User: The target is a DUF2383 domain-containing protein from Burkholderiales: MLQHREIKKRFARIEREIEEAEIGCRSDATLPQQLKDCVMRWKRNSDEMKSLLDTENFARVAEYVDNMEQIGEQAETALRANVGVDDNLRRSVVHAHSELSYLKKKLH

The starting nanobody, numbered sequentially along its chain, is: QVQLVESGGGLAQAGGSLRLSCAASGRTYSITLMAWFRQPPGKEREFVAAGRWSSGRTYYADSVKGRFTISRDNAKNTVYLQMNSLKPEDTAVYYCAASLGIEYENEESYEYWGQGTQVTVSS

Modelled complex:
């Protein structure tokens, strides 16, 4: 079981990668719509989770991580279907999803 | 964009039942959460029920637990609110809402709203 401070630390890394992905999506209007929708959903859920963590509310963290990990799977499906996605954006998506997968496993 | 259209409102007697429907159209694959809110006469809009689009998890305001049931028909992109054991206090305009997130009680977290449907419960 992860300590609350480790959850916050790992989530901060996920937030940064999602923000990088969001910037990448705004910079390129030609990206697949599925990928852009996933990043938009990620950003919204990340903001909601940040508000909870800022108030020391850990009750729904596992639910948020599960939802965000599912979004990550959808985003990686969109990446596999489109080989032209920028490498920086691809890396941000893959890294954020990897961190979410780790949290999901540790939060049971 | 997502459009939400409610139907099924009307007049009921106390103890009776109604079923509300909310049909979603547009880019519905981005929706994570669907909810019902209500605005009683002269009061602020309040949370009633919500359901997760993919997981089936549901949430209810204490005042409706055991009486109301939210459900979904995936084939029709439609969410229902089955309202049983109606009370005069349930009289309100009922709104369907949809969100990209999973915060369910705060109306400010919902991006899309229907026009509302009137429910009136008489004694």
């Amino acid at each position: 079981m992860l300590q609350h401070r480790e959850i916050k630390k790992r989530f901060a890394r996920i937030e940064r990668e999602i923000e990088e992905a969001e910037i990448g999506c705004r910079s390129d209007a030609t990206l697949p719509q599925q990928l852009k929708d996933c990043v938009m959903r990620w950003k919204r859920n990340s903001d909601e989770m940040k508000s909870l963590l800022d108030t020391e509310n850990f009750a729904r963290v596992a639910e948020y991580v599960d939802n965000m990990e599912q979004i990550g799977e959808q985003a990686e499906t969109a990446l596999r279907a489109n080989v032209g996605v920028d490498d920086n954006l691809r890396r941000s998506v893959v890294h954020a999803h990897s961190e979410l997968s780790y949290l999901k496993k540790k939060l049971h | 964009q997502v459009q939400l259209v409610e139907s099924g409102g009307g007049l009921a007697q106390a103890g009776g039942s109604l079923r509300l429907s909310c049909a979603a159209s547009g880019r519905t694959y981005s929706i994570t959460l669907m909810a019902w809110f209500r605005q009683p006469p002269g009061k602020e809009r309040e949370f009633v029920a919500a359901g997760r689009w993919s997981s089936g998890r549901t949430y209810y305001a204490d005042s409706v637990k055991g009486r109301f049931t939210i459900s979904r028909d995936n084939a029709k992109n439609t969410v229902y609110l089955q309202m049983n054991s109606l009370k005069p206090e349930d009289t309100a305009v009922y709104y369907c809402a949809a969100s990209l997130g999973i915060e369910y009680e705060n109306e400010e977290s919902y991006e899309y709203w229907g026009q509302g449907t009137q429910v009136t419960v008489s004694s």

Model: Every structure and binding outcome here comes from a prediction, not a measurement.

User: The nanobody's E111, in CDR3, forms a salt bridge with the target's R44. With E111H, would the complex be more or less stable?

Model: Far less stable, the prediction says, so the starting design remains the running best. No reliable pose emerges. Histidine is mostly uncharged and probably cannot replace an acid paired with arginine.

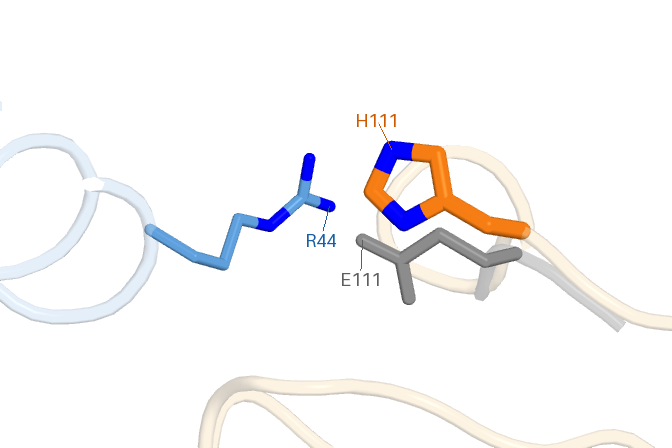
E111H beside target R44, with the old side chain gray, the new one orange and target residues blue. In every panel, a dashed line is a polar contact in that particular model; the discussion ignores those that don't recur across predictions.

User: G101 in CDR3 only grazes the target's R44, N45 and E48. How would G101N change the interaction?

Model: It is predicted to weaken it greatly, leaving no trustworthy pose. The loop may need glycine's flexibility, or may lack room for a side chain.

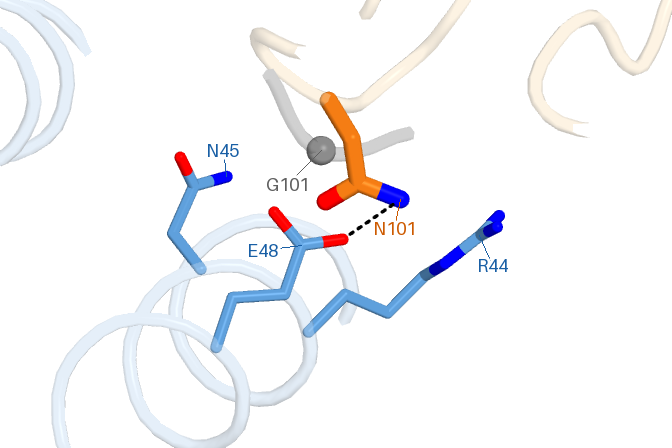
G101N with target R44, N45 and E48.

User: Y110, also in CDR3, just brushes the target's R44. Does Y110D improve recognition?

Model: No, predicted recognition worsens sharply, and the pose becomes uncertain. So faint a contact doesn't explain that; perhaps the aromatic ring supports the loop's shape.

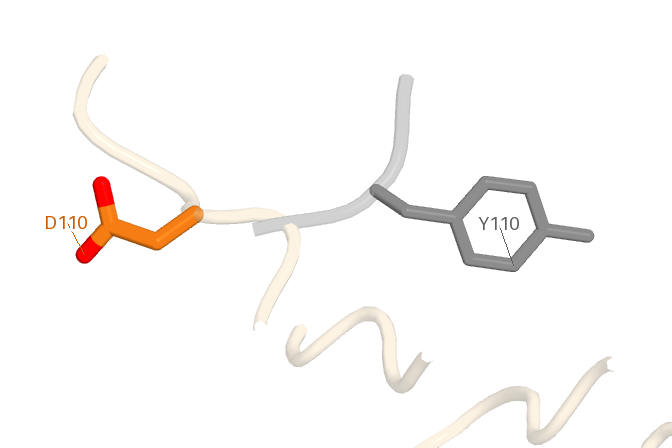
Y110D laid onto the earlier design's pose, with no target residue close enough to draw.

User: CDR3's I102 rests against the target's R60, E63 and Y64, with backbone hydrogen bonds to E48 and R60. Does the I102L candidate bind less or more avidly than the running best?

Model: More avidly, as modelled, and it becomes the running best. L102 keeps both backbone bonds and packs against E63, Y64 and now N67 in place of R60, while the nanobody's L100 loses its contact with target R41. Leucine branches farther from the backbone, which may fit this helix surface better.

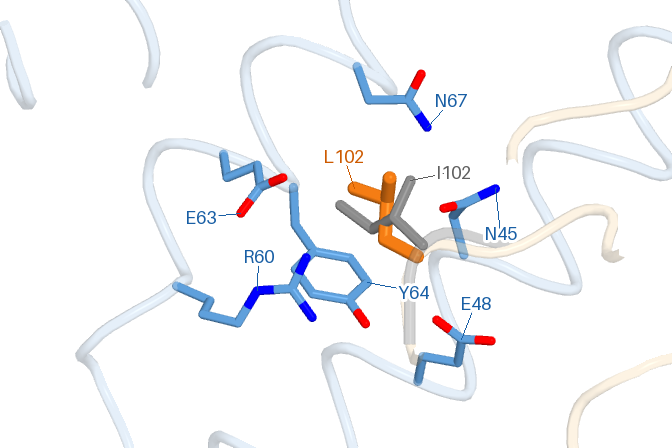
I102L among target E48, R60, E63, Y64 and N67.

User: That leucine now lies against the target's E63, Y64 and N67. Is L102K something I'd regret ordering?

Model: Probably: predicted binding gets much worse, with no dependable pose, so leucine stays. Despite the target's nearby acids, this spot seems to favor hydrophobic packing over a charge.

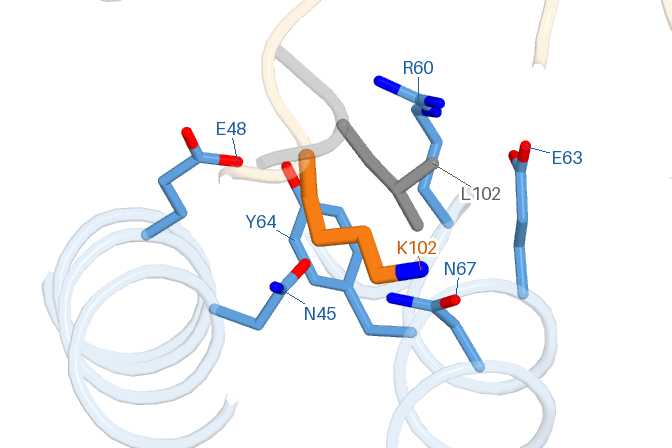
L102K laid onto the earlier design's pose, near target E48, E63, Y64 and N67.

User: T32 in CDR1 makes only glancing contact with the target's R41, N45 and N67. Quick check on T32S: gain, loss or wash?

Model: A predicted gain, and it carries forward. S32 hydrogen-bonds to R41 and N67, and the backbone of the nanobody's Y29 gains a bond to R41. Removing the methyl group may let the hydroxyl reach its partners.

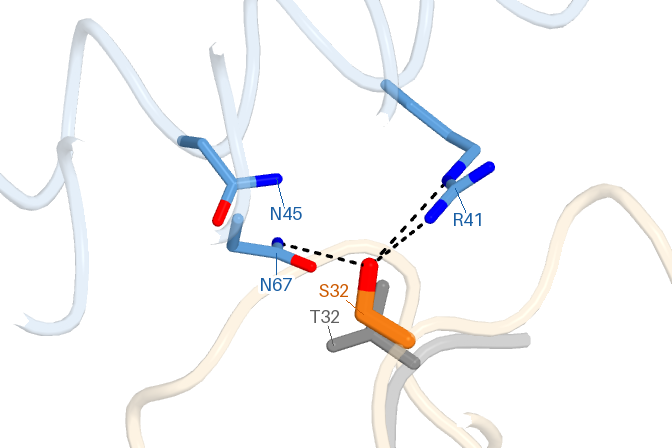
T32S with target R41, N45 and N67.

User: CDR3's L100 lies against the target's M40, R41 and R44, its backbone bonded to N45. Would L100Q make the complex more or less stable?

Model: About equally stable in the prediction, so the running best is unchanged. Glutamine loses M40 but keeps the rest, which suggests the M40 contact is dispensable.

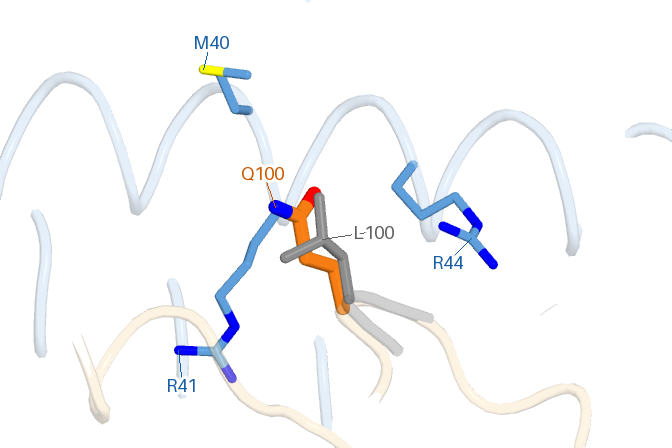
L100Q with target M40, R41 and R44.

User: S32 bonds to the target's R41 and N67, and CDR3's E103 makes backbone hydrogen bonds with E48 and Y64. What would S32E plus E103M do to the interaction?

Model: They are expected to weaken it, so neither is kept. E32 forms a salt bridge with R41 and still bonds to N67; M103 packs against E48 and L52 but loses the Y64 bond. The nanobody's Y29 and Y59 also lose their bonds to R41 and R60, respectively. Those losses may outweigh the gains, but neither change can be singled out.

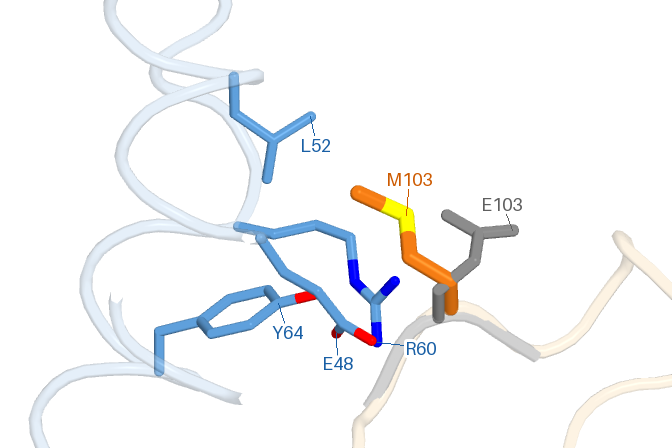
E103M with target E48, L52, R60 and Y64.

User: S32 still has those two bonds, and R52 in CDR2 leans on the target's E63. Do S32N and R52N together improve recognition?

Model: No; predicted recognition is about the same, and the pair is set aside. N32 bonds to R41, N67 and also N45, while N52 only skims E63 and N67. The effects could both be small, or could cancel.

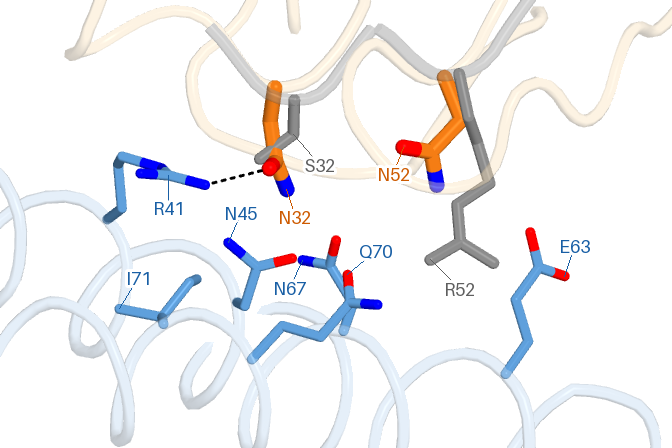
S32N and R52N near target R41, N45, E63 and N67.

User: CDR1's R27 hydrogen-bonds to the target's Q33 and forms a salt bridge with D37, while L102 packs against E63, Y64 and N67. Does a candidate with R27H and L102V bind less or more avidly?

Model: Far less avidly by prediction, with no credible pose, so both are dropped. Histidine would probably give up the salt bridge, and valine has less reach than leucine. Either could be responsible.

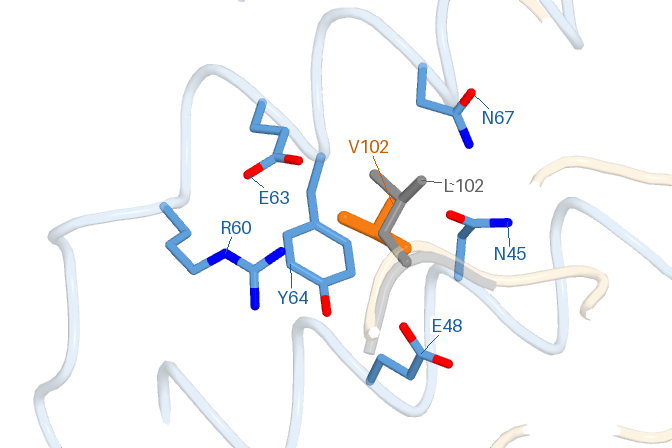
L102V with target E48, R60, E63, Y64 and N67.

User: L100 touches the target's M40, R41 and R44, and E103 has its backbone bonds with E48 and Y64. Would I regret ordering L100Q with E103R?

Model: No, predicted binding improves, and both join the running best. Q100 again loses M40, while R103 keeps the E48 backbone bond and packs against that residue. Elsewhere, the nanobody's R52 pairs with target D66, and its S99 bonds to R44. Since L100Q alone makes little difference, E103R is the likely driver, perhaps because it removes a negative charge beside E48.

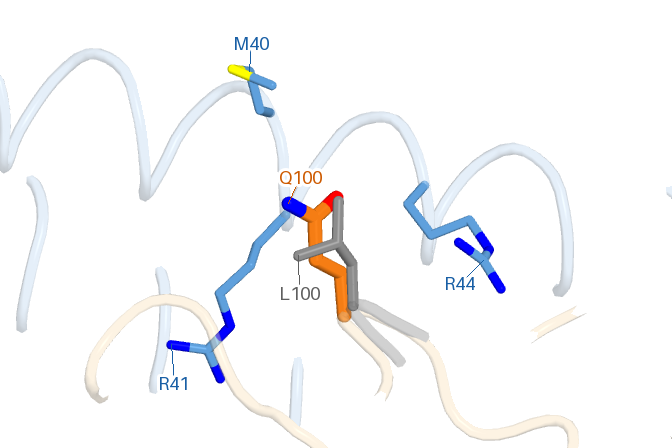
L100Q with target M40, R41 and R44.

User: R103 now rests on the target's E48, and its neighbor Y104 on R60. R103E with Y104L: gain, loss or wash?

Model: A predicted loss, so neither stays. E103 keeps the backbone bond but puts like charges together again, while L104 still packs against R60. Repulsion from E48 is a plausible cause, though losing the aromatic ring may also matter.

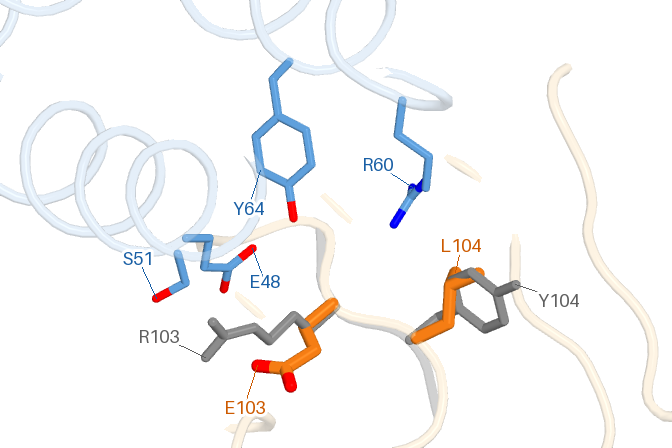
R103E and Y104L with target E48, S51, R60 and Y64.

User: CDR1's I31 is at the fringe of the target's R41, and Q100 packs against R41 and R44. With I31V and Q100L, is the complex more or less stable?

Model: Computed stability is about equal, and the running best stands. V31 remains peripheral, L100 regains M40, and the nanobody's S99 loses its bond to R44. Position 100 again appears to accept either residue.

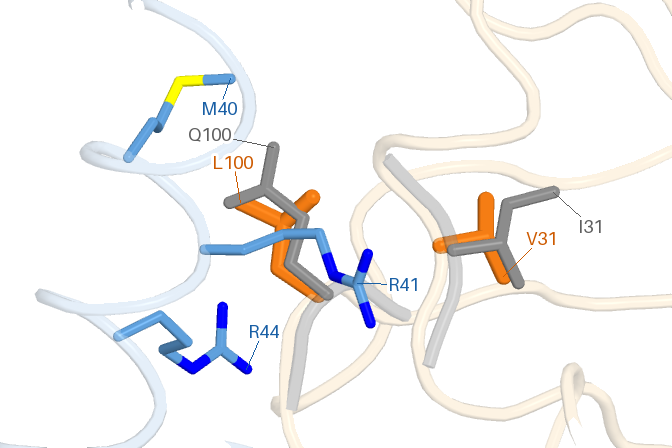
Q100L and I31V with target M40, R41 and R44.

User: E111 still has its salt bridge to the target's R44. How would E111D affect the interaction?

Model: It likely wouldn't change it, according to the prediction, so glutamate stays. Aspartate keeps the bridge. Taken with E111H, this suggests that charge matters more than length here.

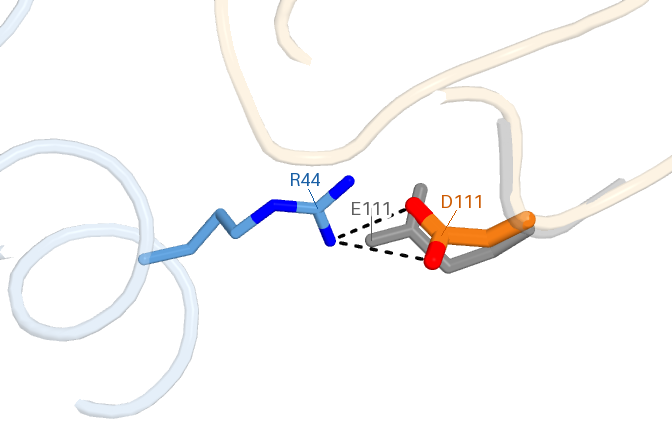
E111D with target R44.

User: In CDR2, R52 has a salt bridge to the target's D66, and S54 a hydrogen bond to Q70. Do R52I and S54N improve recognition?

Model: Yes, modelled recognition improves, and both carry forward. I52 has no consistent target contact, and N54 only brushes Q70 and Q74. The nanobody's Y29 shifts its packing from target D37 to Q74. Two polar links disappear, so the contacts don't readily explain the gain, and neither change can take sole credit.

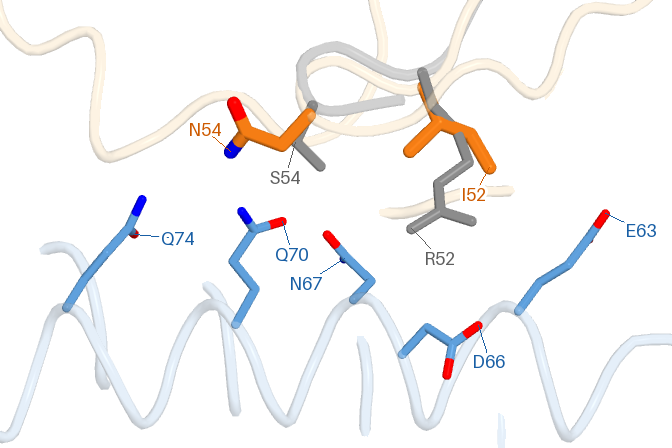
R52I and S54N near target E63, D66, Q70 and Q74.

User: CDR3's S99 now only grazes the target's R44, and R103 packs against E48 with a backbone bond to it. Is the S99A, R103H candidate a less or more avid binder?

Model: Less avid, as predicted, so it is not kept. H103 retains both E48 contacts, A99 has no lasting contact, and the nanobody's S109 loses its backbone bond to R44. Less positive charge near E48 or a looser hold on R44 could account for it.

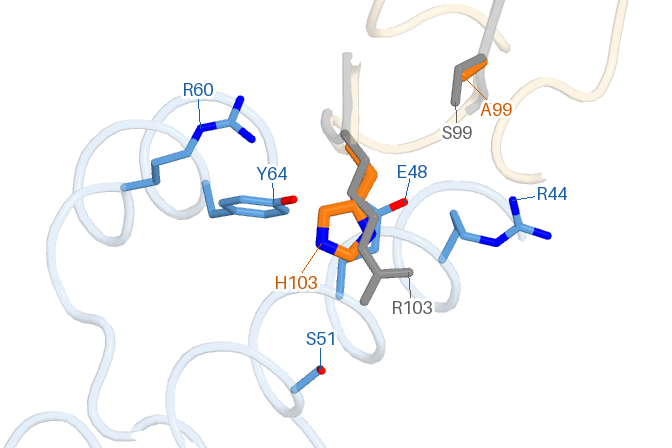
R103H and S99A near target R44, E48, R60 and Y64.

User: CDR1's Y29 packs against the target's Q34 and Q74, with a backbone bond to R41. Would I regret ordering Y29R?

Model: Probably; predicted binding gets worse, so tyrosine stays. R29 keeps the backbone bond but loses both packing contacts, and the nanobody's R27 stops packing against D37. Its N54 gains a bond to Q70, but that apparently cannot make up for the flat ring.

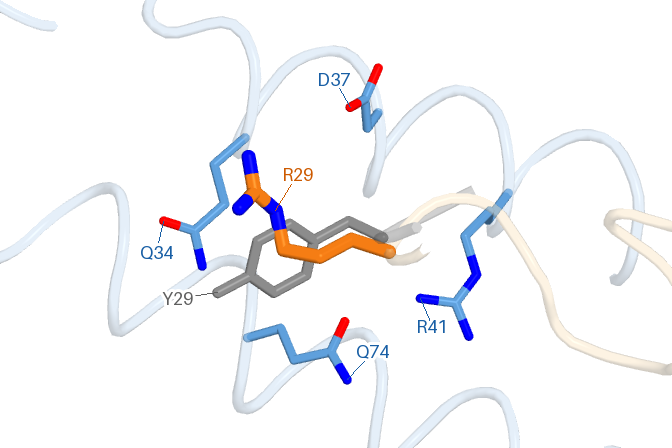
Y29R with target Q34, D37, R41 and Q74.

User: Which design comes out best overall?

Model: The one carrying T32S, R52I, S54N, L100Q, I102L and E103R, predicted to bind far better than the start and with a confidently modelled interface: QVQLVESGGGLAQAGGSLRLSCAASGRTYSISLMAWFRQPPGKEREFVAAGIWNSGRTYYADSVKGRFTISRDNAKNTVYLQMNSLKPEDTAVYYCAASQGLRYENEESYEYWGQGTQVTVSS

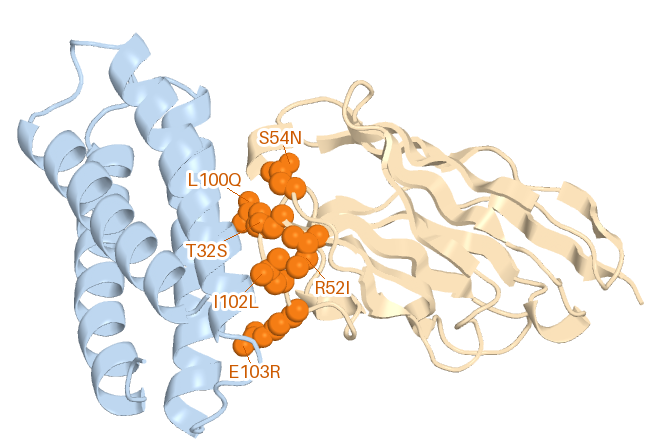
The whole final complex, with the target pale blue, the nanobody pale orange and side chains that differ from the start as orange spheres.

User: What does this target want from a binder?

Model: The predictions favor a CDR3 with an acid at 111 facing the target's R44, glycine at 101, tyrosine at 110 and leucine at 102 against Y64 and N67. They favor arginine over glutamate at 103, beside E48, while 100 takes leucine or glutamine.

In CDR1, they favor tyrosine at 29 and a small hydrogen-bonding residue at 32 for the target's R41 and N67. The nanobody's R27 pairs with D37, and its R57, Y59 and Y104 hold the E63 and R60 patch, though none of these four is changed on its own. The best design needs no salt bridge from position 52.

The predictions argue against removing the acid at 111, or introducing lysine at 102, asparagine at 101, aspartate at 110 or arginine at 29. Even residues with little target contact can be costly to replace.